# An antibody Fv against an archaeal DjlA domain protein

## The binding site

Our starting design is an antibody Fv that rests on helices and loops of its target, an archaeal co-chaperone DjlA N-terminal domain-containing protein.

Here is the target: MGEIHITNLSSVSMNEGTLDTVGVFRGATTLALQDGHLDDQEMRILARLSHALRLEDGTPVRVYEDIMATRDSDPGRVITRSEAMLAYGQVLEAYCTISEPSQEAALLLSYMRAVFDINETEHREFVRSVDRHLEQVVHRNVAAQLRTTIDDAIELVTNPLQNLRIKK

And here is the starting design: VH: QITLKESGPTLVKPTQTLTLTCTFSGFSLSASDVAISWIRQPPGKALEWLASIFSFGIAPNNPSLKSRLTVTKDTSKNQVVLTMTNMDPVDTATYYCARKGSDDDNDDYSMIWGQGTLVTVSS VL: DIQMTQSPSSLSTSVGDRVTITCRASQDISNYLAWYQQKPGKAPKLLIYAASNLQSGVASRFSGSGSGTDFTFTISSLQPEDVATYFCQQKKSVSLTFGQGTKLEIK

Backbone model:
């Protein structure tokens, strides 16, 4: 019996025509629900993702209900590369505003990076852009509280999926 | 600058349905990291969370009251509506709406409360 | 559901005294806890967020500490305007829960 192997989430994510807005949101929401509890940080990240994907009113609720009922969801709009990049940047910004992010929130960020096939260069550019933006808009004592979160987000770039390995 | 105000009836008869509206300003519920919560406080008793609604429409409810509660939003009017069925005298309380914080100003740990509205359930 | 157990339920003490109020969570909530002050007929006012951080504009005599399941709120030197009910709130779960409150009076 072999080890469960995550060979390449980037190639599973497919380049253009296989990701859709509902499928992405459903995958992220399913991950957030894996322990049976909704974390406030996860809900806020999911809300940002829904906004970035421009899901219609009512769609997030239907997807949530579909998951809870073990029901398939109808697919959404196909995601362009431009939409994937925008969505990742907004999810990363939401993550970087959490002063003490949970492991579940970090896992959601790593998942989104893999799903959208965000390479190391793109991720680092996003982190630098978010860092500069937050420096401009948050209170100085809050900025100090977010420094660790931002620095940890950079570290996720080097190997964000290794924390998902099955160990023991 | 952020304000929330509860409105609706102050007297309700037993078995009736209560409908309360939270009207807010200074922020938009379509801003991605915002949620509105309904919380009540019976006279002289602890606060009790009823429900929340997030910007994307998902609305967790207190499980002990789940069958009685519905929360909806109207983002164009900056309103959130609580509906609570089958009111009973034990539901007499001050009802608050409150905003859970946003990412941009460390508001994710804070709540900004409305002034509250007392709802009395009596024959 | 995360239960918050707060003690004492009431406290009567003198101006200048140190006041200590505790909350215990039924499960680990990290630092996702807030302390509020509520005066009669008013909405709650946030004093402490993330267990230990003083909200902007709140007097420095208020402080909080703790992480995990055990949390403490302190007024270092009680003032007459501090007569109120104080309570904790957890924000780990979207299902918010509150301590029962501590009614603080000056004797």
């Amino acid at each position: 019996m072999g080890e469960i192997h995550i060979t390449n989430l980037s190639s599973v994510s497919m380049n253009e025509g296989t990701l859709d807005t509902v499928g992405v949101f459903r995958g992220a929401t399913t991950l957030a629900l894996q322990d049976g509890h909704l974390d406030d940080q996860e809900m806020r990240i999911l809300a940002r993702l829904s906004h970035a994907l421009r899901l219609e009113d009512g769609t997030p609720v239907r997807v949530y209900e579909d998951i809870m009922a073990t029901r398939d969801s109808d697919p959404g709009r196909v995601i362009t590369r431009s939409e994937a990049m925008l969505a990742y940047g907004q999810v990363l910004e939401a993550y970087c505003t959490i002063s003490e992010p949970s492991q579940e929130a970090a896992l959601l960020l790593s998942y989104m990076r893999a799903v959208f096939d965000i390479n190391e260069t793109e991720h680092r550019e996003f982190v630098r852009s978010v860092d500069r933006h937050l420096e401009q808009v948050v209170h100085r004592n809050v900025a100090a509280q977010l420094r660790t979160t931002i620095d940890d987000a950079i570290e996720l770039v080097t190997n964000p999926l290794q924390n998902l390995r099955i160990k023991k | 600058q952020i304000t929330l105000k509860e409105s609706g009836p102050t007297l309700v008869k037993p078995t009736q349905t209560l409908t309360l509206t939270c009207t807010f300003s200074g922020f938009s519920l379509s801003a991605s990291d915002v949620a509105i919560s309904w919380i009540r406080q019976p006279p002289g008793k602890a606060l009790e969370w009823l429900a929340s609604i997030f910007s994307f429409g998902i609305a967790p409810n207190n499980p002990s009251l789940k069958s009685r509660l519905t929360v909806t939003k109207d983002t164009s009017k900056n309103q959130v509506v609580l509906t609570m069925t089958n009111m009973d005298p034990v539901d007499t309380a001050t009802y608050y709406c409150a905003r859970k914080g946003s990412d941009d100003d460390n508001d994710d740990y804070s709540m900004i409360w409305g002034q509250g509205t007392l709802v009395t359930v009596s024959s | 559901d995360i239960q918050m157990t707060q003690s004492p339920s009431s406290l009567s003490t003198s101006v200048g005294d140190r006041v200590t109020i505790t909350c215990r969570a039924s499960q680990d909530i990290s630092n996702y806890l807030a302390w509020y002050q509520q005066k009669p007929g008013k909405a709650p006012k946030l004093l402490i967020y993330a267990a230990s951080n003083l909200q902007s504009g709140v007097a420095s005599r208020f402080s909080g500490s703790g992480s995990g399941t055990d949390f403490t709120f302190t007024i270092s030197s009680l003032q007459p305007e501090d007569v109120a009910t104080y309570f904790c709130q957890q924000k780990k779960s979207v299902s918010l829960t509150f301590g029962q409150g501590t009614k603080l009076e000056i004797k």

All structures and binding effects here are computed rather than measured, and they may be mistaken. H: and L: mark the binder's heavy and light chains, and residues without a prefix belong to the target. Numbering runs sequentially along each chain.

CDR-H2 supplies a hydrophobic cluster, with H:Phe54, H:Phe56 and H:Ile58 gathered around the target's Met43. Next door, the chemistry is charged: H:Lys100 pairs with Asp40, H:Asp108 with Arg44, and L:Lys92 with Asp39. CDR-L1 hydrogen-bonds to Gln41 and Glu100. We compare each trial with the best design so far, the current lead.

## The heavy-chain loops

Trial 1 is H:S102Y, in CDR-H3, where the serine just grazes Arg44. Its predicted effect on binding is a probable impairment. The variant has no reliable placement on the target, so we can only infer that a bulky ring is hard to accommodate here.

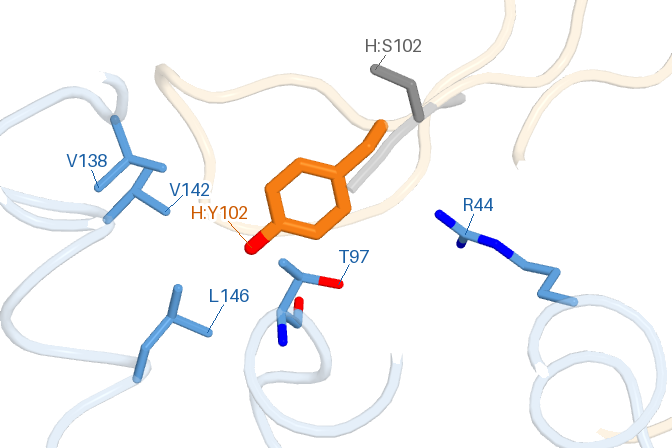
H:S102Y is laid onto the earlier design's pose, with the old side chain gray, the new one orange, and the target's Arg44, Thr97, Val138, Val142 and Leu146 blue. Here and below, any dashes link polar atoms that lie close in one sampled model; the text follows the consensus of the predictions, so the two can differ.

Trial 2 takes us to CDR-H2 with H:F56L. The phenylalanine nestles among the target's Phe25, Met43, Leu46, Ala47, Ser50 and Pro60. For this change, the model expects binding to fall. We cannot say with confidence where the leucine sits. It is still hydrophobic, so this helical surface probably needs the size and flat shape of the ring as well.

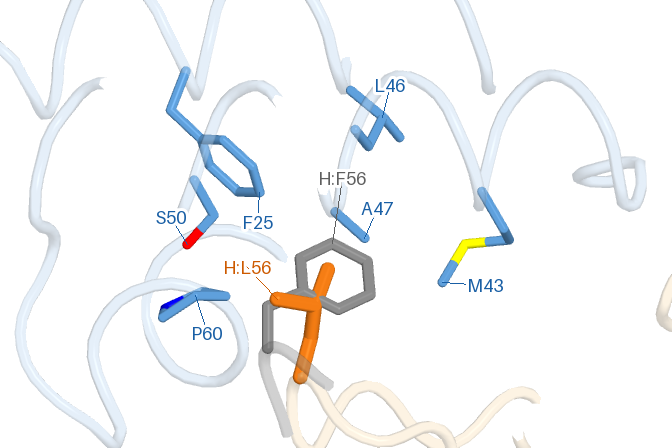
H:F56L is shown among the target's Phe25, Met43, Leu46, Ala47, Ser50 and Pro60.

Trial 3, H:S55D, replaces the neighboring serine, which brushes Ala47. This binder is predicted to engage the target less tightly than the current lead does. Its contacts are uncertain, but a carboxylate beside the hydrophobic cluster might have to shed water without gaining a charged partner.

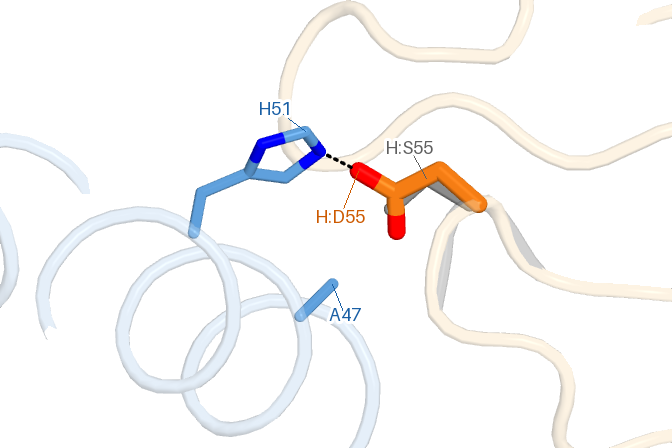
H:S55D appears beside the target's Ala47 and His51.

Trial 4 combines H:F54H with H:D108R. The phenylalanine leans on Met43, while the aspartate, in CDR-H3, lies against Arg44 and forms a salt bridge with it. Computed binding after these changes is weaker, and no dependable pose emerges. Histidine is more polar than phenylalanine, and arginine would bring a positive charge toward Arg44. Either could hurt, and this trial cannot separate them.

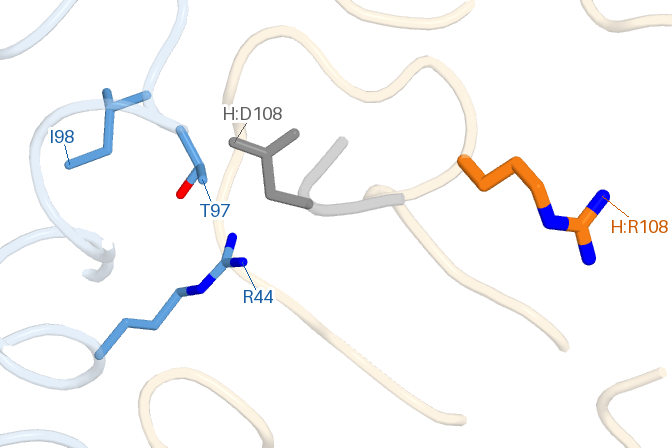
H:D108R is overlaid on the earlier design's pose, near the target's Arg44, Thr97 and Ile98.

Trial 5 is H:P60A, at a CDR-H2 proline that makes no lasting contact with the target. Introduced into the binder, it compromises the predicted affinity. The pose is unresolved, and contacts offer no explanation. Proline restricts the backbone, so perhaps it helps hold the nearby hydrophobic residues in place.

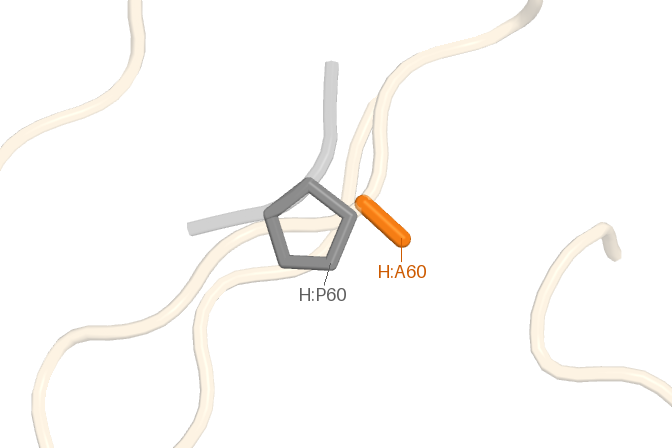
H:P60A is shown with no target residue close enough to draw.

Trial 6, H:A59P, changes the preceding alanine, which also has no steady partner on the target. The prediction is a probable loss of binding strength. Again we have no trustworthy contacts to inspect. Proline removes a backbone NH and limits backbone angles, which may distort this stretch of CDR-H2. The starting design remains the current lead.

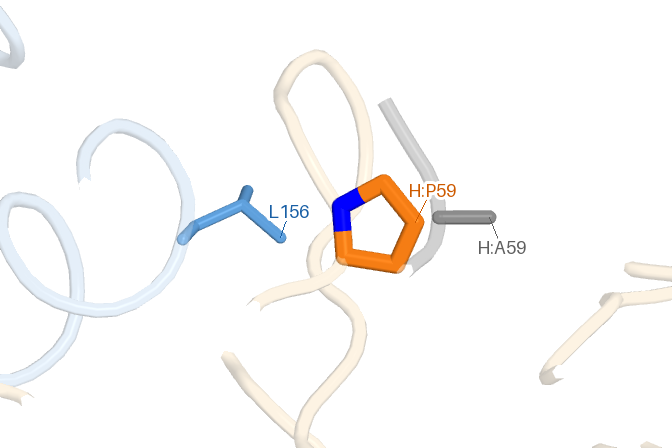
H:A59P appears with the target's Leu156.

## CDR-L1 and the Glu100 loop

Trial 7 crosses to the light chain with L:Y32R. The tyrosine hydrogen-bonds to Gln41 and to the backbone of Glu100. The model expects binding to rise, and we carry this change forward.

The arginine keeps the backbone bond but gives up Gln41, and elsewhere H:Ser32 stops resting against Arg48. Those contacts don't explain a gain. One possibility is that a positive charge suits the surroundings of the acidic Glu100.

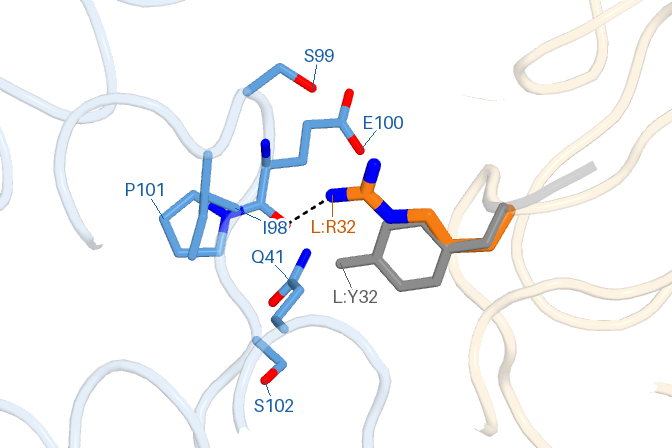
L:Y32R is shown with the target's Gln41 and the stretch from Ile98 to Ser102.

## The Met43 patch and its surroundings

Trial 8 is H:I58V. This CDR-H2 isoleucine fits against the target's Met43, Pro60, Val61 and Tyr64. The variant is predicted to hold the target far less tightly than the current lead does, and it cannot be placed reliably. Valine is only one carbon smaller, which suggests that filling this space closely matters a great deal.

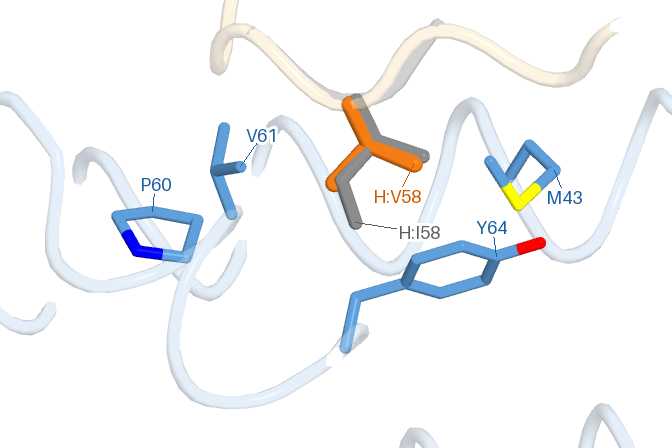
H:I58V is drawn with the target's Met43, Pro60, Val61 and Tyr64.

Trial 9, H:I58D, replaces the same isoleucine, on the same patch, with an acidic side chain. Modelled binding afterward is far weaker. The bound arrangement is uncertain, but aspartate probably gives up the hydrophobic contact and presents a charge to a largely nonpolar surface.

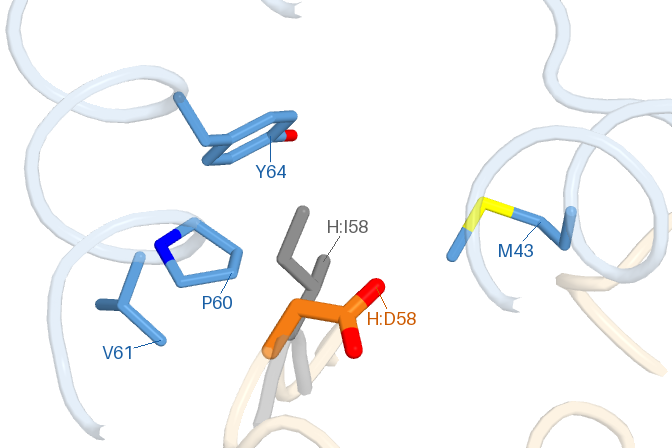
H:I58D is laid onto the earlier design's pose beside the target's Met43, Pro60, Val61 and Tyr64.

Trial 10 pairs H:A31T in CDR-H1 with L:K91Y in CDR-L3. The alanine has no persistent target contact, and the lysine only skims Asp40. Together, the changes improve the predicted affinity, and both join the current lead.

The threonine now lightly touches His51, the tyrosine skims Asp40 as the lysine does, and the binder shifts on the target. Such faint contacts explain little. The benefit may come from the new seating, and we cannot credit either change alone.

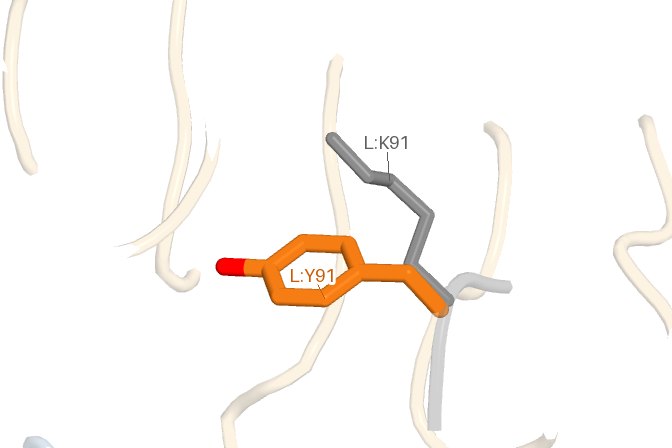
L:K91Y is shown without target residues, as none is near enough to draw.

Trial 11 is H:I58Q, with the isoleucine still lying against the target's Met43, Pro60, Val61 and Tyr64. In this variant, the computed association is far weaker than in the current lead, and there is no convincing pose. Glutamine is uncharged and has more reach than valine or aspartate, so the position seems to need nonpolar character along with the appropriate shape.

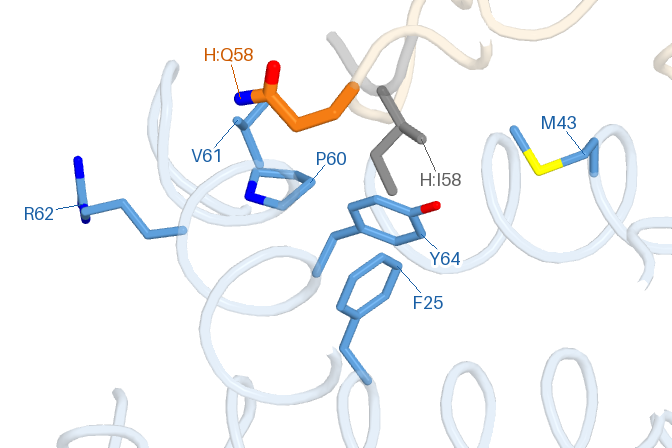
H:I58Q is superimposed on the earlier design's pose, with the target's Phe25, Met43, Pro60, Val61, Arg62 and Tyr64.

Trial 12 is H:F54W, at the CDR-H2 phenylalanine that rests on Met43. The prediction is a probable improvement, and a large one, so this variant becomes the current lead.

Tryptophan keeps Met43 and also reaches Arg44. Elsewhere, the framework residue H:Lys73 gains a salt bridge to Asp57, and H:Asp108 regains the bridge to Arg44 seen in the starting design. L:Arg32 also comes close to Arg44, a potentially repulsive pairing. The broader ring plausibly covers more of the helix and settles the binder in a way that outweighs that cost.

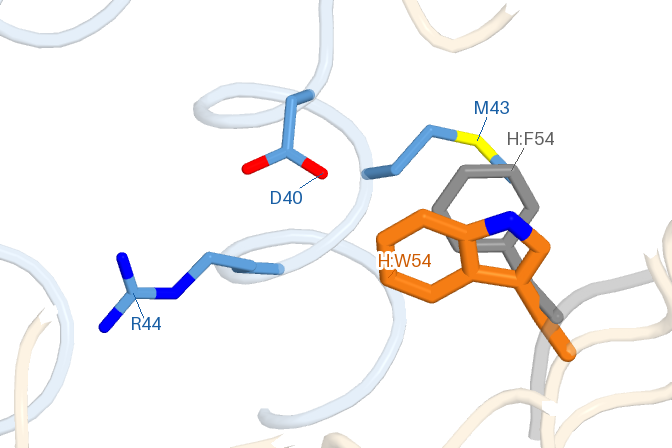
H:F54W appears with the target's Asp40, Met43 and Arg44.

## CDR-L3 and the Leu38 loop

Trial 13 is L:V94I. In the current lead, this valine sits against Met43. The model expects binding to hold about level, so we keep the valine. Isoleucine contacts Leu38 as well as Met43, but the extra nonpolar surface apparently adds little.

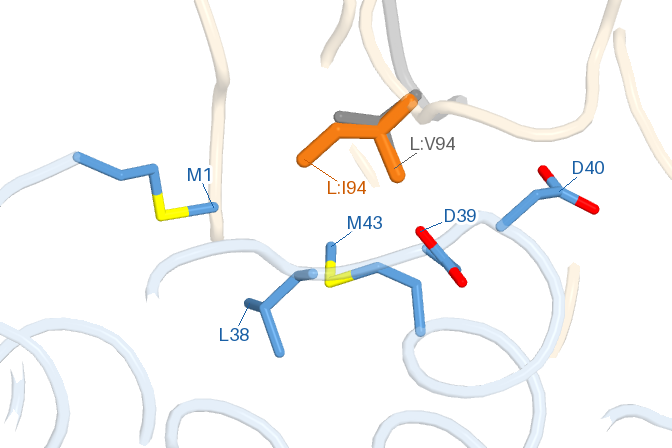
L:V94I is shown with the target's Met1, Leu38, Asp39, Asp40 and Met43.

Trial 14, L:V94N, puts an amide in place of that valine beside Met43. This binder is expected to engage the target less tightly than the current lead does, and the valine stays. Asparagine hydrogen-bonds to the backbone of Leu38 and Asp39 but loses the contact with Met43. Those bonds probably just replace bonds to water, and so fail to repay the lost hydrophobic contact.

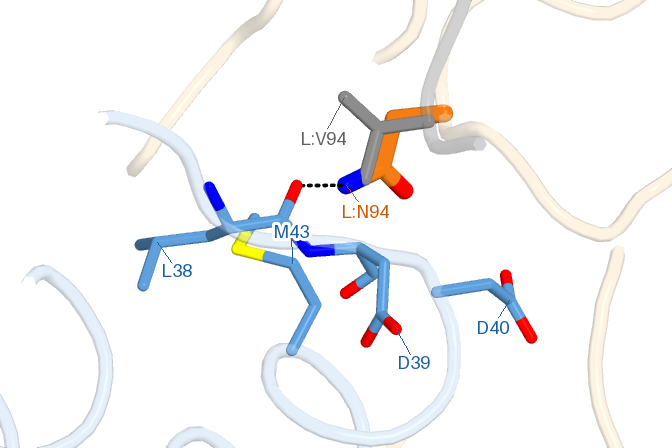
L:V94N is drawn beside the target's Leu38, Asp39, Asp40 and Met43.

## The whole interface

The best design of the series is the trial 12 variant, carrying H:A31T, H:F54W, L:Y32R and L:K91Y. It is predicted to bind far better than the starting design, and its interface is modelled with confidence.

Here is its sequence: VH: QITLKESGPTLVKPTQTLTLTCTFSGFSLSTSDVAISWIRQPPGKALEWLASIWSFGIAPNNPSLKSRLTVTKDTSKNQVVLTMTNMDPVDTATYYCARKGSDDDNDDYSMIWGQGTLVTVSS VL: DIQMTQSPSSLSTSVGDRVTITCRASQDISNRLAWYQQKPGKAPKLLIYAASNLQSGVASRFSGSGSGTDFTFTISSLQPEDVATYFCQQYKSVSLTFGQGTKLEIK

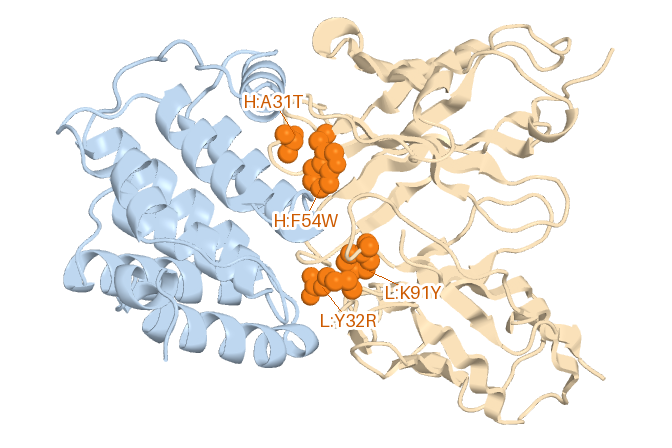
The final complex shows the target in pale blue and the binder in pale orange, with side chains that differ from the start as orange spheres.

So what does this target want? Above all, the predictions favor well-fitted hydrophobic side chains around Met43: tryptophan at H:54, phenylalanine at H:56, isoleucine at H:58, and valine or isoleucine at L:94. They also favor arginine over tyrosine at L:32, where it ends up hydrogen-bonding to Ser99, and H:Thr31 with L:Tyr91 as a pair.

Around that core, the favored model matches charges: H:Lys100 with Asp40, L:Lys92 with Asp39, H:Lys73 with Asp57, and H:Asp108 with Arg44. No trial tests any of these bridges alone.

The predictions argue most strongly against a smaller or polar side chain at H:58. They also disfavor leucine at H:56, aspartate at H:55, tyrosine at H:102 and asparagine at L:94. And they favor keeping H:Ala59 and H:Pro60, which make no steady target contact yet may shape the loop that does.